The target is a DUF1569 domain-containing protein from Planctomycetota.

Target sequence: MENLFDPGAPERVLARLDRLRPDSGREWGRMDPAQMMAHCALGLEAATGDAVLDRSFLARMLGRFFRGILLGPKPFSRNSPTHPLLVMRTPRDFGREKVRLAAAIRKFQEAGPASAARFEHALIGRMTGAEWGLLQQKHLDHHLRQFGV

Starting nanobody, numbered sequentially along the chain: QVQLVESGGGLVQTGDSLRLSCAASGRTSSLVDMGWFRQAPGKERELVAAINVDSGITYYADFAKGRFTISRDNAKNMLYLRMSSLKPEDTAVYYCAAEAARVSGRYITLDRYWGQGTQVTVSS

Structure prediction before any mutation:
């Protein structure tokens, strides 16, 4: 799996994003393409300080047990539930969310691993910059594949 | 604005079973996690068990594993704790807790709510 901090990795993700259409069919889950982009953007924005995602008391207790799954080599399972804090249920504008997600990806990469390491993940808590880059790459790959791109 | 009301506490004997209930009302659509905490005299409040509202994923403290079961009825917004093989050291006030999401732009913060507590006393 690539790391989003690797040279060229954000450009390859952005190229995949450019193939996404407002009416792209989903392979799993309940989000539409615009909601998926908002969901992904929020996760990246938490890693650049542009969003705040509090950790629940269950997340504080379980986070260490999910660390290996989230940061391991395997792609995320299609049947994994979406974290309740990140569930997108409201209508979203495709064009606006695409601009938002692209900006979040670029800002995350430009800010760099040391900057990302200052922030905690909503489930697993503290991570290194390299771990942040891996997690965000896996997460984006998961949701892009969700819509066949 | 979530209200939590516990019930089901009481005095029982060592080895008995007991089921605690917690009714949630108010803005229950924003609930993220629910759980049971307990506080024995002179001790800090500690997590007993927790459940994620959406996924049903659970966590149990070590002392609760194998003896206690947390469950939730989503339709009725009821949280339960079935306690079996009760011991005197389980004597405590048991509190229902919930965390609800408050969303303001890109801020997703959690507000924690507590019930009044229900006393469980396990005699020898």

None of these binders has been made or tested, so every structure and binding effect here is a prediction.

What does Arg112→Glu do to the starting design, our first template? This CDR3 arginine lies against the target's Phe57. The change is predicted to weaken binding and is dropped. Glutamate only grazes the target's Arg60, and the binder's Leu47 also loses Phe57, so poorer cover of that ring may be the cost.

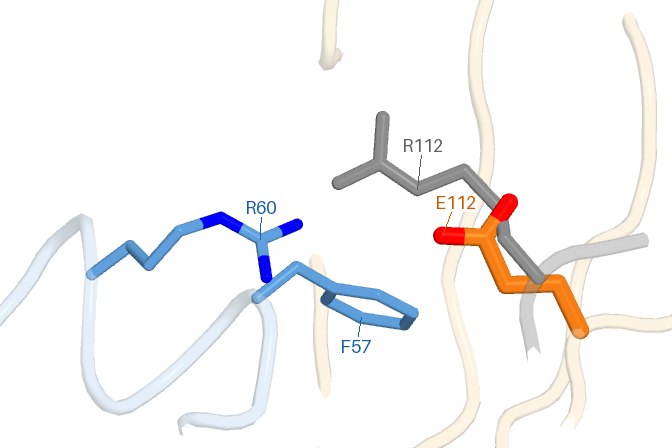
Arg112→Glu beside target Phe57 and Arg60, with the old side chain gray, the new one orange and the target's residues blue. Throughout, dashed lines are the polar contacts of just the one model drawn; only those that persist from model to model count as bonds in the text.

How does Ile51→Phe + Arg106→Asn + Arg112→Tyr fare? Ile51 brushes the target's Leu58 and Arg112 meets its Phe57, while Arg106 packs on its Leu42, Glu45 and Ala51 and forms a salt bridge with Glu45. This variant is predicted to bind far more weakly. Asn106 makes hydrogen bonds but gives up the salt bridge and Leu42, and the framework's Phe37 and Leu47 come off Phe57. Either loss could matter.

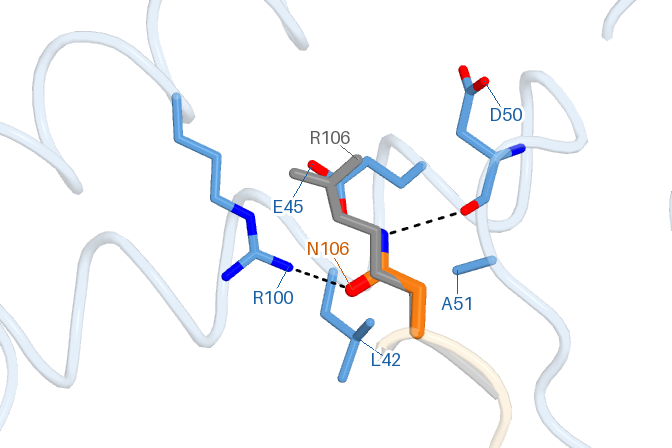
Arg106→Asn among target Leu42, Glu45, Asp50, Ala51 and Arg100.

What about Leu110→Tyr? This CDR3 leucine rests on the target's Asp54, Ser56 and Leu85. Tyrosine is predicted to stabilize the complex, and the variant becomes the template. The ring keeps those neighbors, adds target Arg55 and hydrogen-bonds to target His83. A broad side chain with a polar tip seems to suit this partly polar surface.

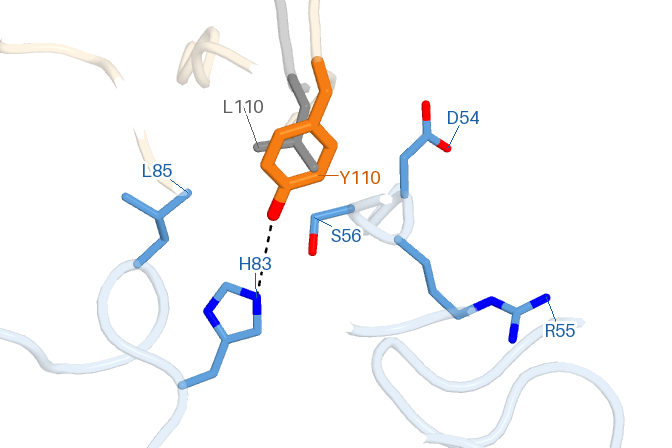
Leu110→Tyr with target Asp54, Arg55, Ser56, His83 and Leu85.

How does CDR2 respond to Ala50→His + Ile51→Val + Tyr59→Phe? Ala50 sits against the target's Phe57 and Leu58, Ile51 skims Leu58, and Tyr59 covers its Met61 and Leu62. The set is predicted to destabilize the complex. His50 loses Phe57, Phe59 loses Met61, and the binder's Asp33 loses its hydrogen bonds, perhaps because histidine crowds a space that fits alanine.

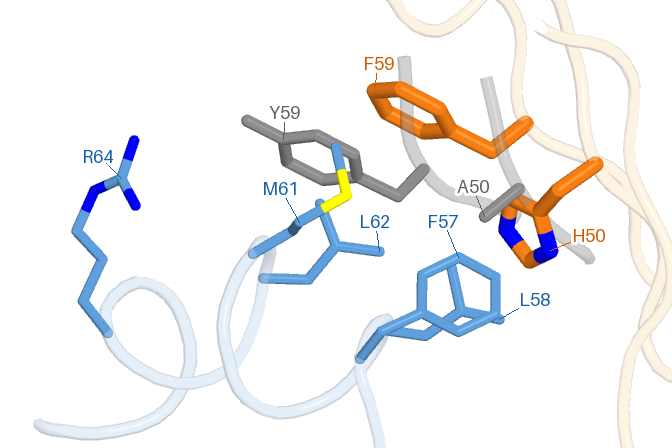
Tyr59→Phe and Ala50→His near target Phe57, Leu58, Met61 and Leu62.

What follows from Ile51→Val + Asp54→Arg + Tyr110→Asp? The binder's Ile51 and Asp54 lightly touch target Leu58 and Pro84, respectively, and Tyr110 spans target residues 54 to 56 and Leu85. Predicted binding is much weaker, with no reliable placement of the binder. Trading the ring for a negative charge near the target's Asp54 is one plausible cause.

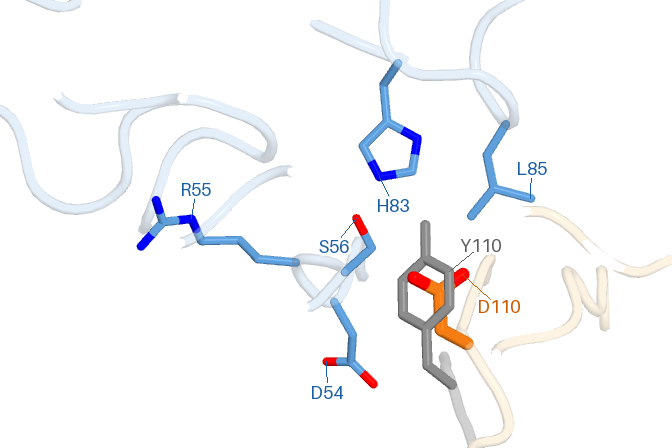
Tyr110→Asp with target Asp54, Arg55, Ser56, His83 and Leu85.

Where does Ala50→Tyr + Glu99→Asp + Arg106→Ser lead? Ala50 and Glu99 both contact the target's Phe57, Glu99 also bonding to its backbone, and Arg106 pairs with its Glu45. The variant is predicted to bind more weakly. Tyr50 retains alanine's contacts, but Asp99 hardly reaches Phe57 and Ser106 has no salt bridge. The shorter side chains probably sacrifice useful reach.

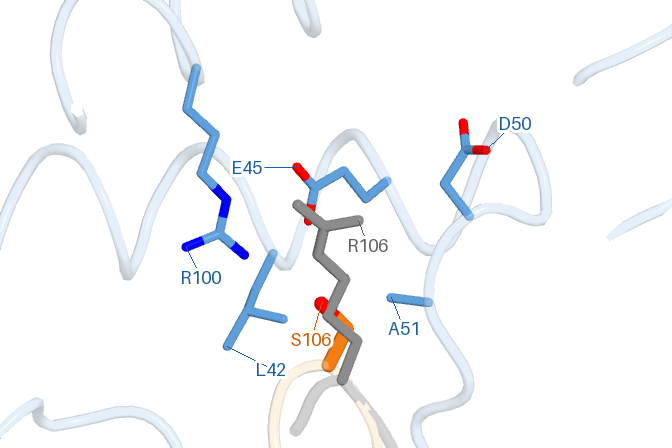
Arg106→Ser among target Leu42, Glu45, Asp50, Ala51 and Arg100.

And Ser55→Leu + Ser104→Thr + Tyr107→Arg? Neither serine has a lasting target contact in the template, while Tyr107 leans on the target's Val52. Together these are predicted to tighten binding, and all three carry forward. Leu55 reaches target Pro84, Arg107 keeps Val52, and Thr104 makes no stable contact. The added nonpolar packing may help, though no change is tested alone.

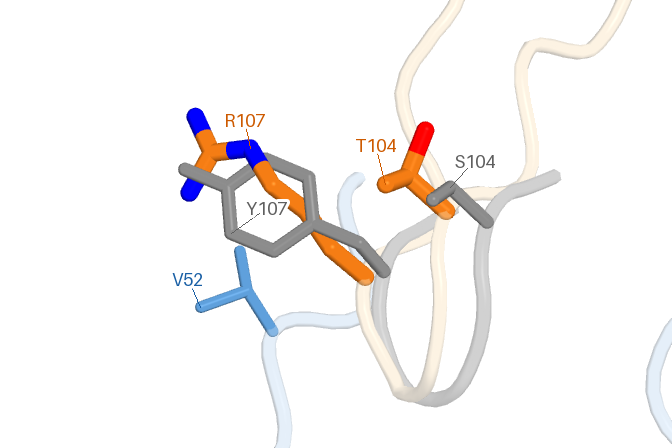
Tyr107→Arg and Ser104→Thr, shown with target Val52.

What happens with Tyr110→Gln? The ring lies across the target's Asp54, Arg55, Ser56 and Leu85. Glutamine is predicted to destabilize the complex sharply. It bonds to the backbone of target Asp54 and still touches Ser56, but leaves Arg55 and Leu85. Hydrogen bonding apparently cannot replace the ring's packing.

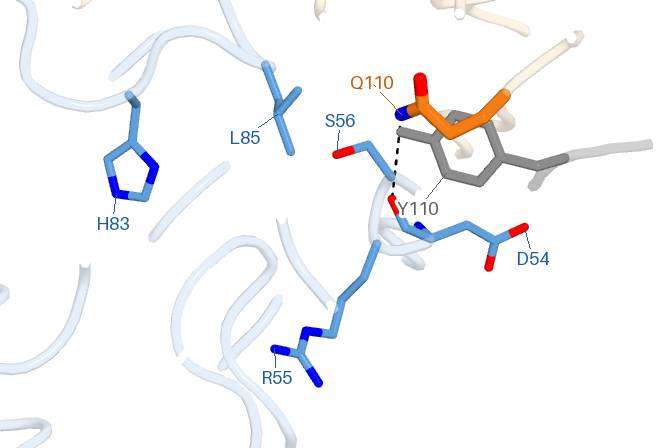
Tyr110→Gln beside target Asp54, Arg55, Ser56, His83 and Leu85.

What comes of Asn52→Asp + Asp54→Ala + Glu99→Trp? In the binder, Asn52 grazes target Leu58 and Pro84, Asp54 packs on Pro84, and Glu99 meets target Ser56 and Phe57. The result is predicted to bind more tightly and is the new template. Asp52 stays peripheral, Ala54 keeps Pro84, and Trp99 packs on Phe57, whose backbone now bonds to the binder's Asp33. An aromatic partner plausibly suits Phe57 better than a charged one, but the gain belongs to the set.

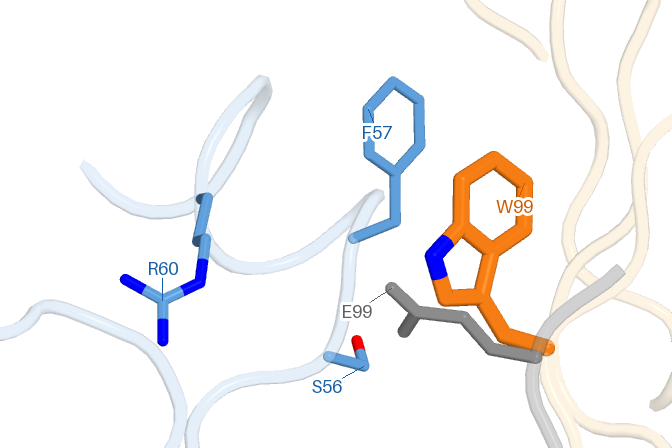
Glu99→Trp with target Ser56, Phe57 and Arg60.

What is the effect of Ile108→Asn? This CDR3 isoleucine packs on the target's Leu53 and Leu85, and its backbone pairs with target Val52 and Asp54. Binding is predicted to weaken greatly. Asparagine keeps all these contacts, so the likely problem is chemical: a polar amide sheds water to sit between two leucines.

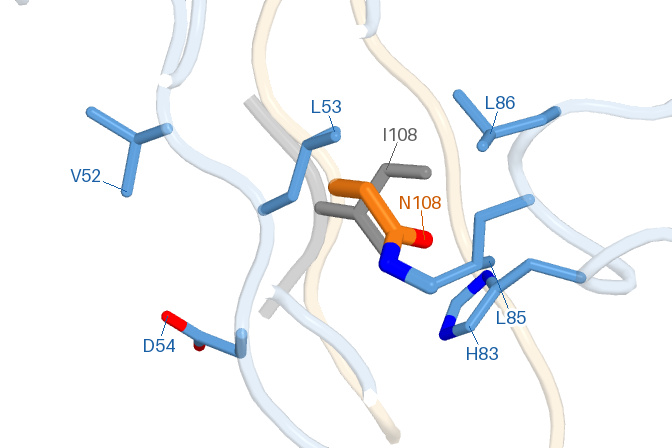
Ile108→Asn near target Val52, Leu53, Asp54 and Leu85.

How about Trp99→Phe + Arg107→Lys + Tyr110→Arg? Trp99 touches the target's Phe57, Arg107 its Val52, and Tyr110 its Asp54 to Ser56 stretch and Leu85. The complex is predicted to be far less stable, and its arrangement is uncertain. The first two swaps are conservative, which casts suspicion on placing an arginine beside the target's Arg55.

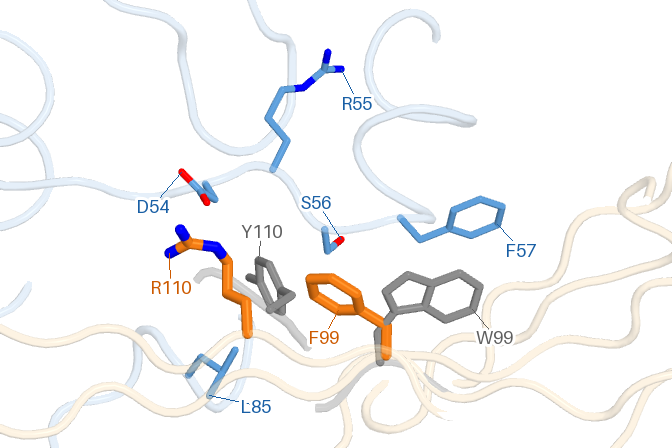
Tyr110→Arg and Trp99→Phe overlaid on the template's pose, with target Asp54, Arg55, Ser56, Phe57 and Leu85.

What does Asp33→Phe do in CDR1? The aspartate hydrogen-bonds to the target's Ser56 and to the backbone of its Phe57 and Leu58. This variant is predicted to bind much more weakly, and no dependable bound structure emerges. Aspartate likely caps exposed backbone NH groups at the start of the target helix, which a phenyl ring cannot do.

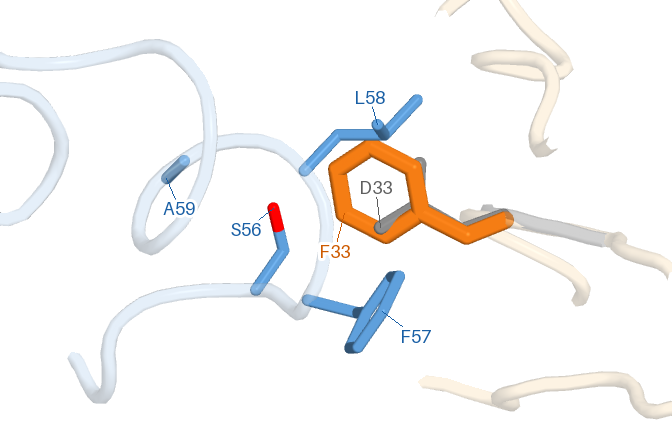
Asp33→Phe overlaid on the template's pose, with target Ser56, Phe57, Leu58 and Ala59.

What results from Thr58→Ile + Ile108→Trp + Thr109→Tyr? Thr58 skims the target's Leu62, Ile108 sits on its Leu53 and Leu85, and Thr109 contacts its Asp54. The trio is predicted to destabilize the complex strongly. Yet Trp108 adds target Leu42 and Met88, while Tyr109 shifts to Val52 and Ile58 changes little. The contacts do not explain the loss, though the extra bulk could strain the loop.

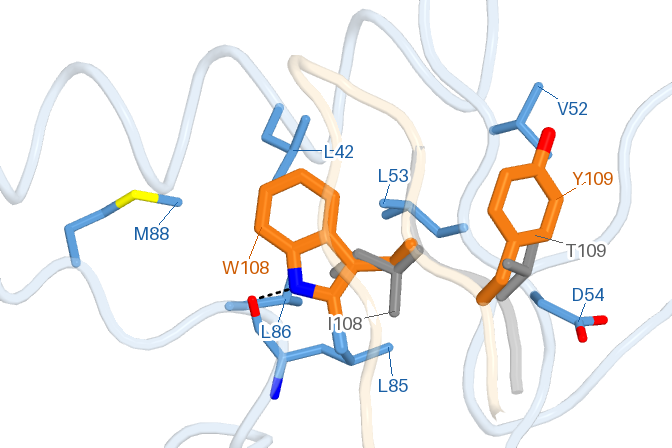
Ile108→Trp and Thr109→Tyr among target Leu42, Val52, Leu53, Asp54, Leu85 and Met88.

What if the change is Tyr110→Val? Tyrosine bridges the target's Asp54 to Ser56 stretch and its Leu85. Predicted binding falls steeply. Valine holds Asp54 and Ser56 but, like glutamine, misses Arg55 and Leu85, suggesting that it is too small to span the site.

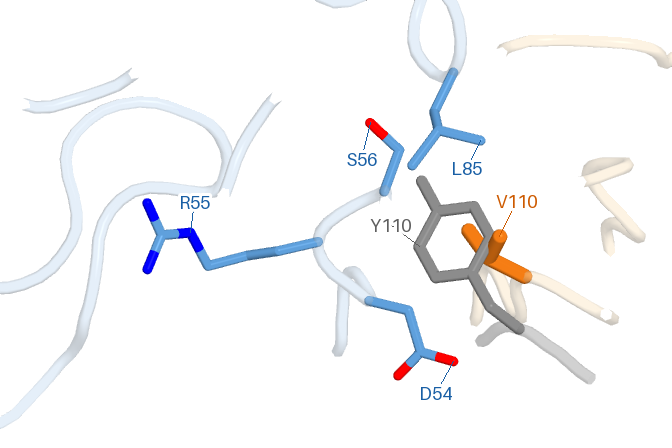
Tyr110→Val with target Asp54, Arg55, Ser56 and Leu85.

How does Asp33→Ser + Leu55→Phe + Ala101→Glu turn out? Asp33 bonds to target residues 56 to 58, Leu55 now rests on target Pro81, and Ala101 touches target Leu85. Much weaker binding is predicted. Phe55 only brushes the loop around Pro81, and Glu101 moves to target Leu86. Ser33 makes none of aspartate's hydrogen bonds, a likely contributor given the phenylalanine result there.

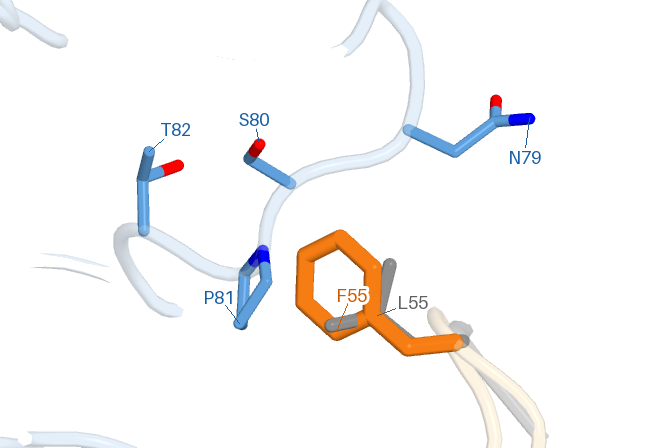
Leu55→Phe with the previous binder overlaid on the new pose, near target Asn79, Ser80, Pro81 and Thr82.

What does CDR3 make of Ala101→Pro + Thr109→Pro + Tyr110→Phe? Ala101 meets the target's Leu85, Thr109 its Asp54, and Tyr110 both. The combination is predicted to destabilize the complex severely. Pro101 and Phe110 preserve their packing, but Pro109 nearly leaves Asp54, and the binder's Arg106 stops packing on target Leu42 and Glu45. The prolines may distort the loop, so the missing hydroxyl cannot be singled out.

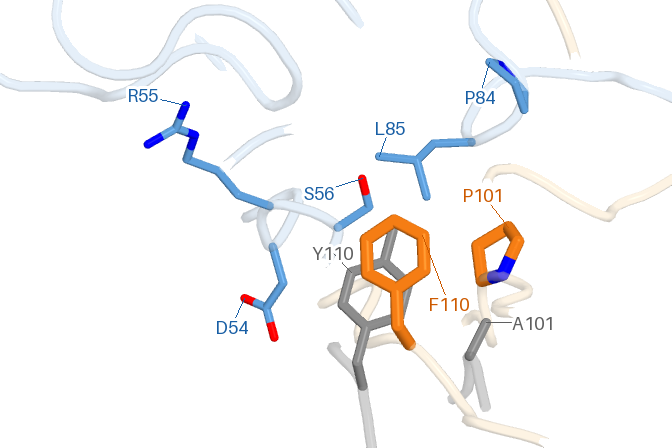
Tyr110→Phe and Ala101→Pro beside target Asp54, Arg55, Ser56, Pro84 and Leu85.

What about Ile108→Met? Isoleucine nestles against the target's Leu53 and Leu85. Methionine is predicted to bind more weakly, though it costs less than asparagine. Its contacts match isoleucine's, while the binder's Arg106 loses target Leu42. Nonpolar character seems to help, but a compact, branched shape may fit better than a flexible chain.

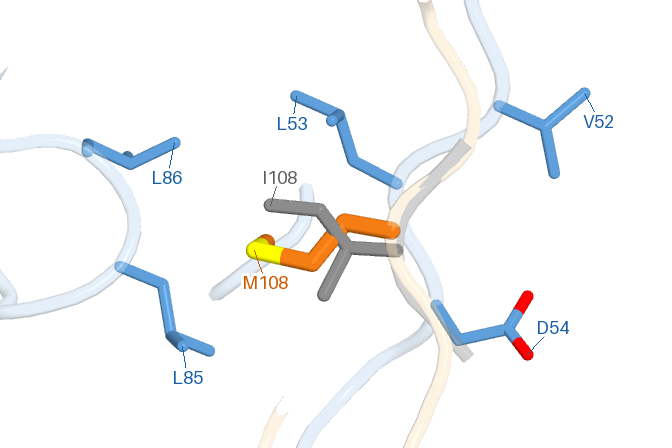
Ile108→Met with target Val52, Leu53, Asp54, Leu85 and Leu86.

And what does Leu55→Val + Ala101→Lys + Ile108→Glu do? Leu55 contacts the target's Pro81, and both Ala101 and Ile108 pack on its Leu85. The complex is predicted to become much less stable. Val55 loses steady contact, Lys101 bonds to the backbone of Leu85, and Glu108 keeps target Leu53 but leaves Leu85. Charged side chains are probably poor partners for these leucines.

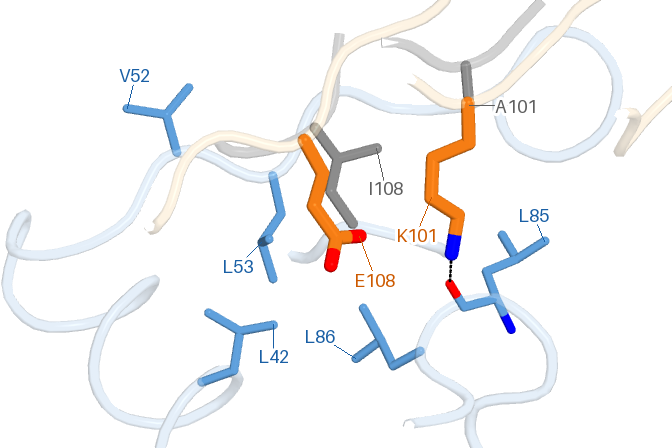
Ile108→Glu and Ala101→Lys near target Leu42, Val52, Leu53, Leu85 and Leu86.

The best design overall carries Asn52→Asp + Asp54→Ala + Ser55→Leu + Glu99→Trp + Ser104→Thr + Tyr107→Arg + Leu110→Tyr. It is predicted to bind far more tightly than the start, through a confidently modelled interface.

Final sequence: QVQLVESGGGLVQTGDSLRLSCAASGRTSSLVDMGWFRQAPGKERELVAAIDVALGITYYADFAKGRFTISRDNAKNMLYLRMSSLKPEDTAVYYCAAWAARVTGRRITYDRYWGQGTQVTVSS

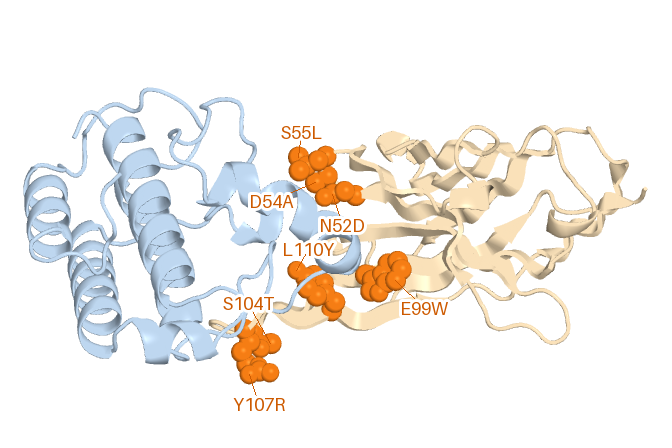
The whole final complex, with the target pale blue, the binder pale orange and side chains that differ from the start as orange spheres.

The predictions favor a binder whose CDR3 backbone pairs with the target's Val52 and Asp54. On that loop, they prefer isoleucine at 108 against target Leu53 and Leu85, and tyrosine at 110 reaching from target Arg55 to Leu85. In CDR1, they favor Asp33 bonding to the start of the helix at target Phe57. These positions have the clearest evidence, from single changes.

Combined changes suggest keeping Arg106 paired with target Glu45 and surrounding target Phe57 with the binder's Trp99, Phe37, Leu47 and a small Ala50. The favored design also places Tyr59 on target Met61 and Leu62, and Ala54 and Leu55 on target Pro84 and Pro81.

The predictions argue against polar or charged side chains at binder position 108, small or nonaromatic ones at 110, and giving up Asp33's hydrogen bonds. Extra bulk at 108 and 109 and added prolines in CDR3 also look risky, although they appear only alongside other changes.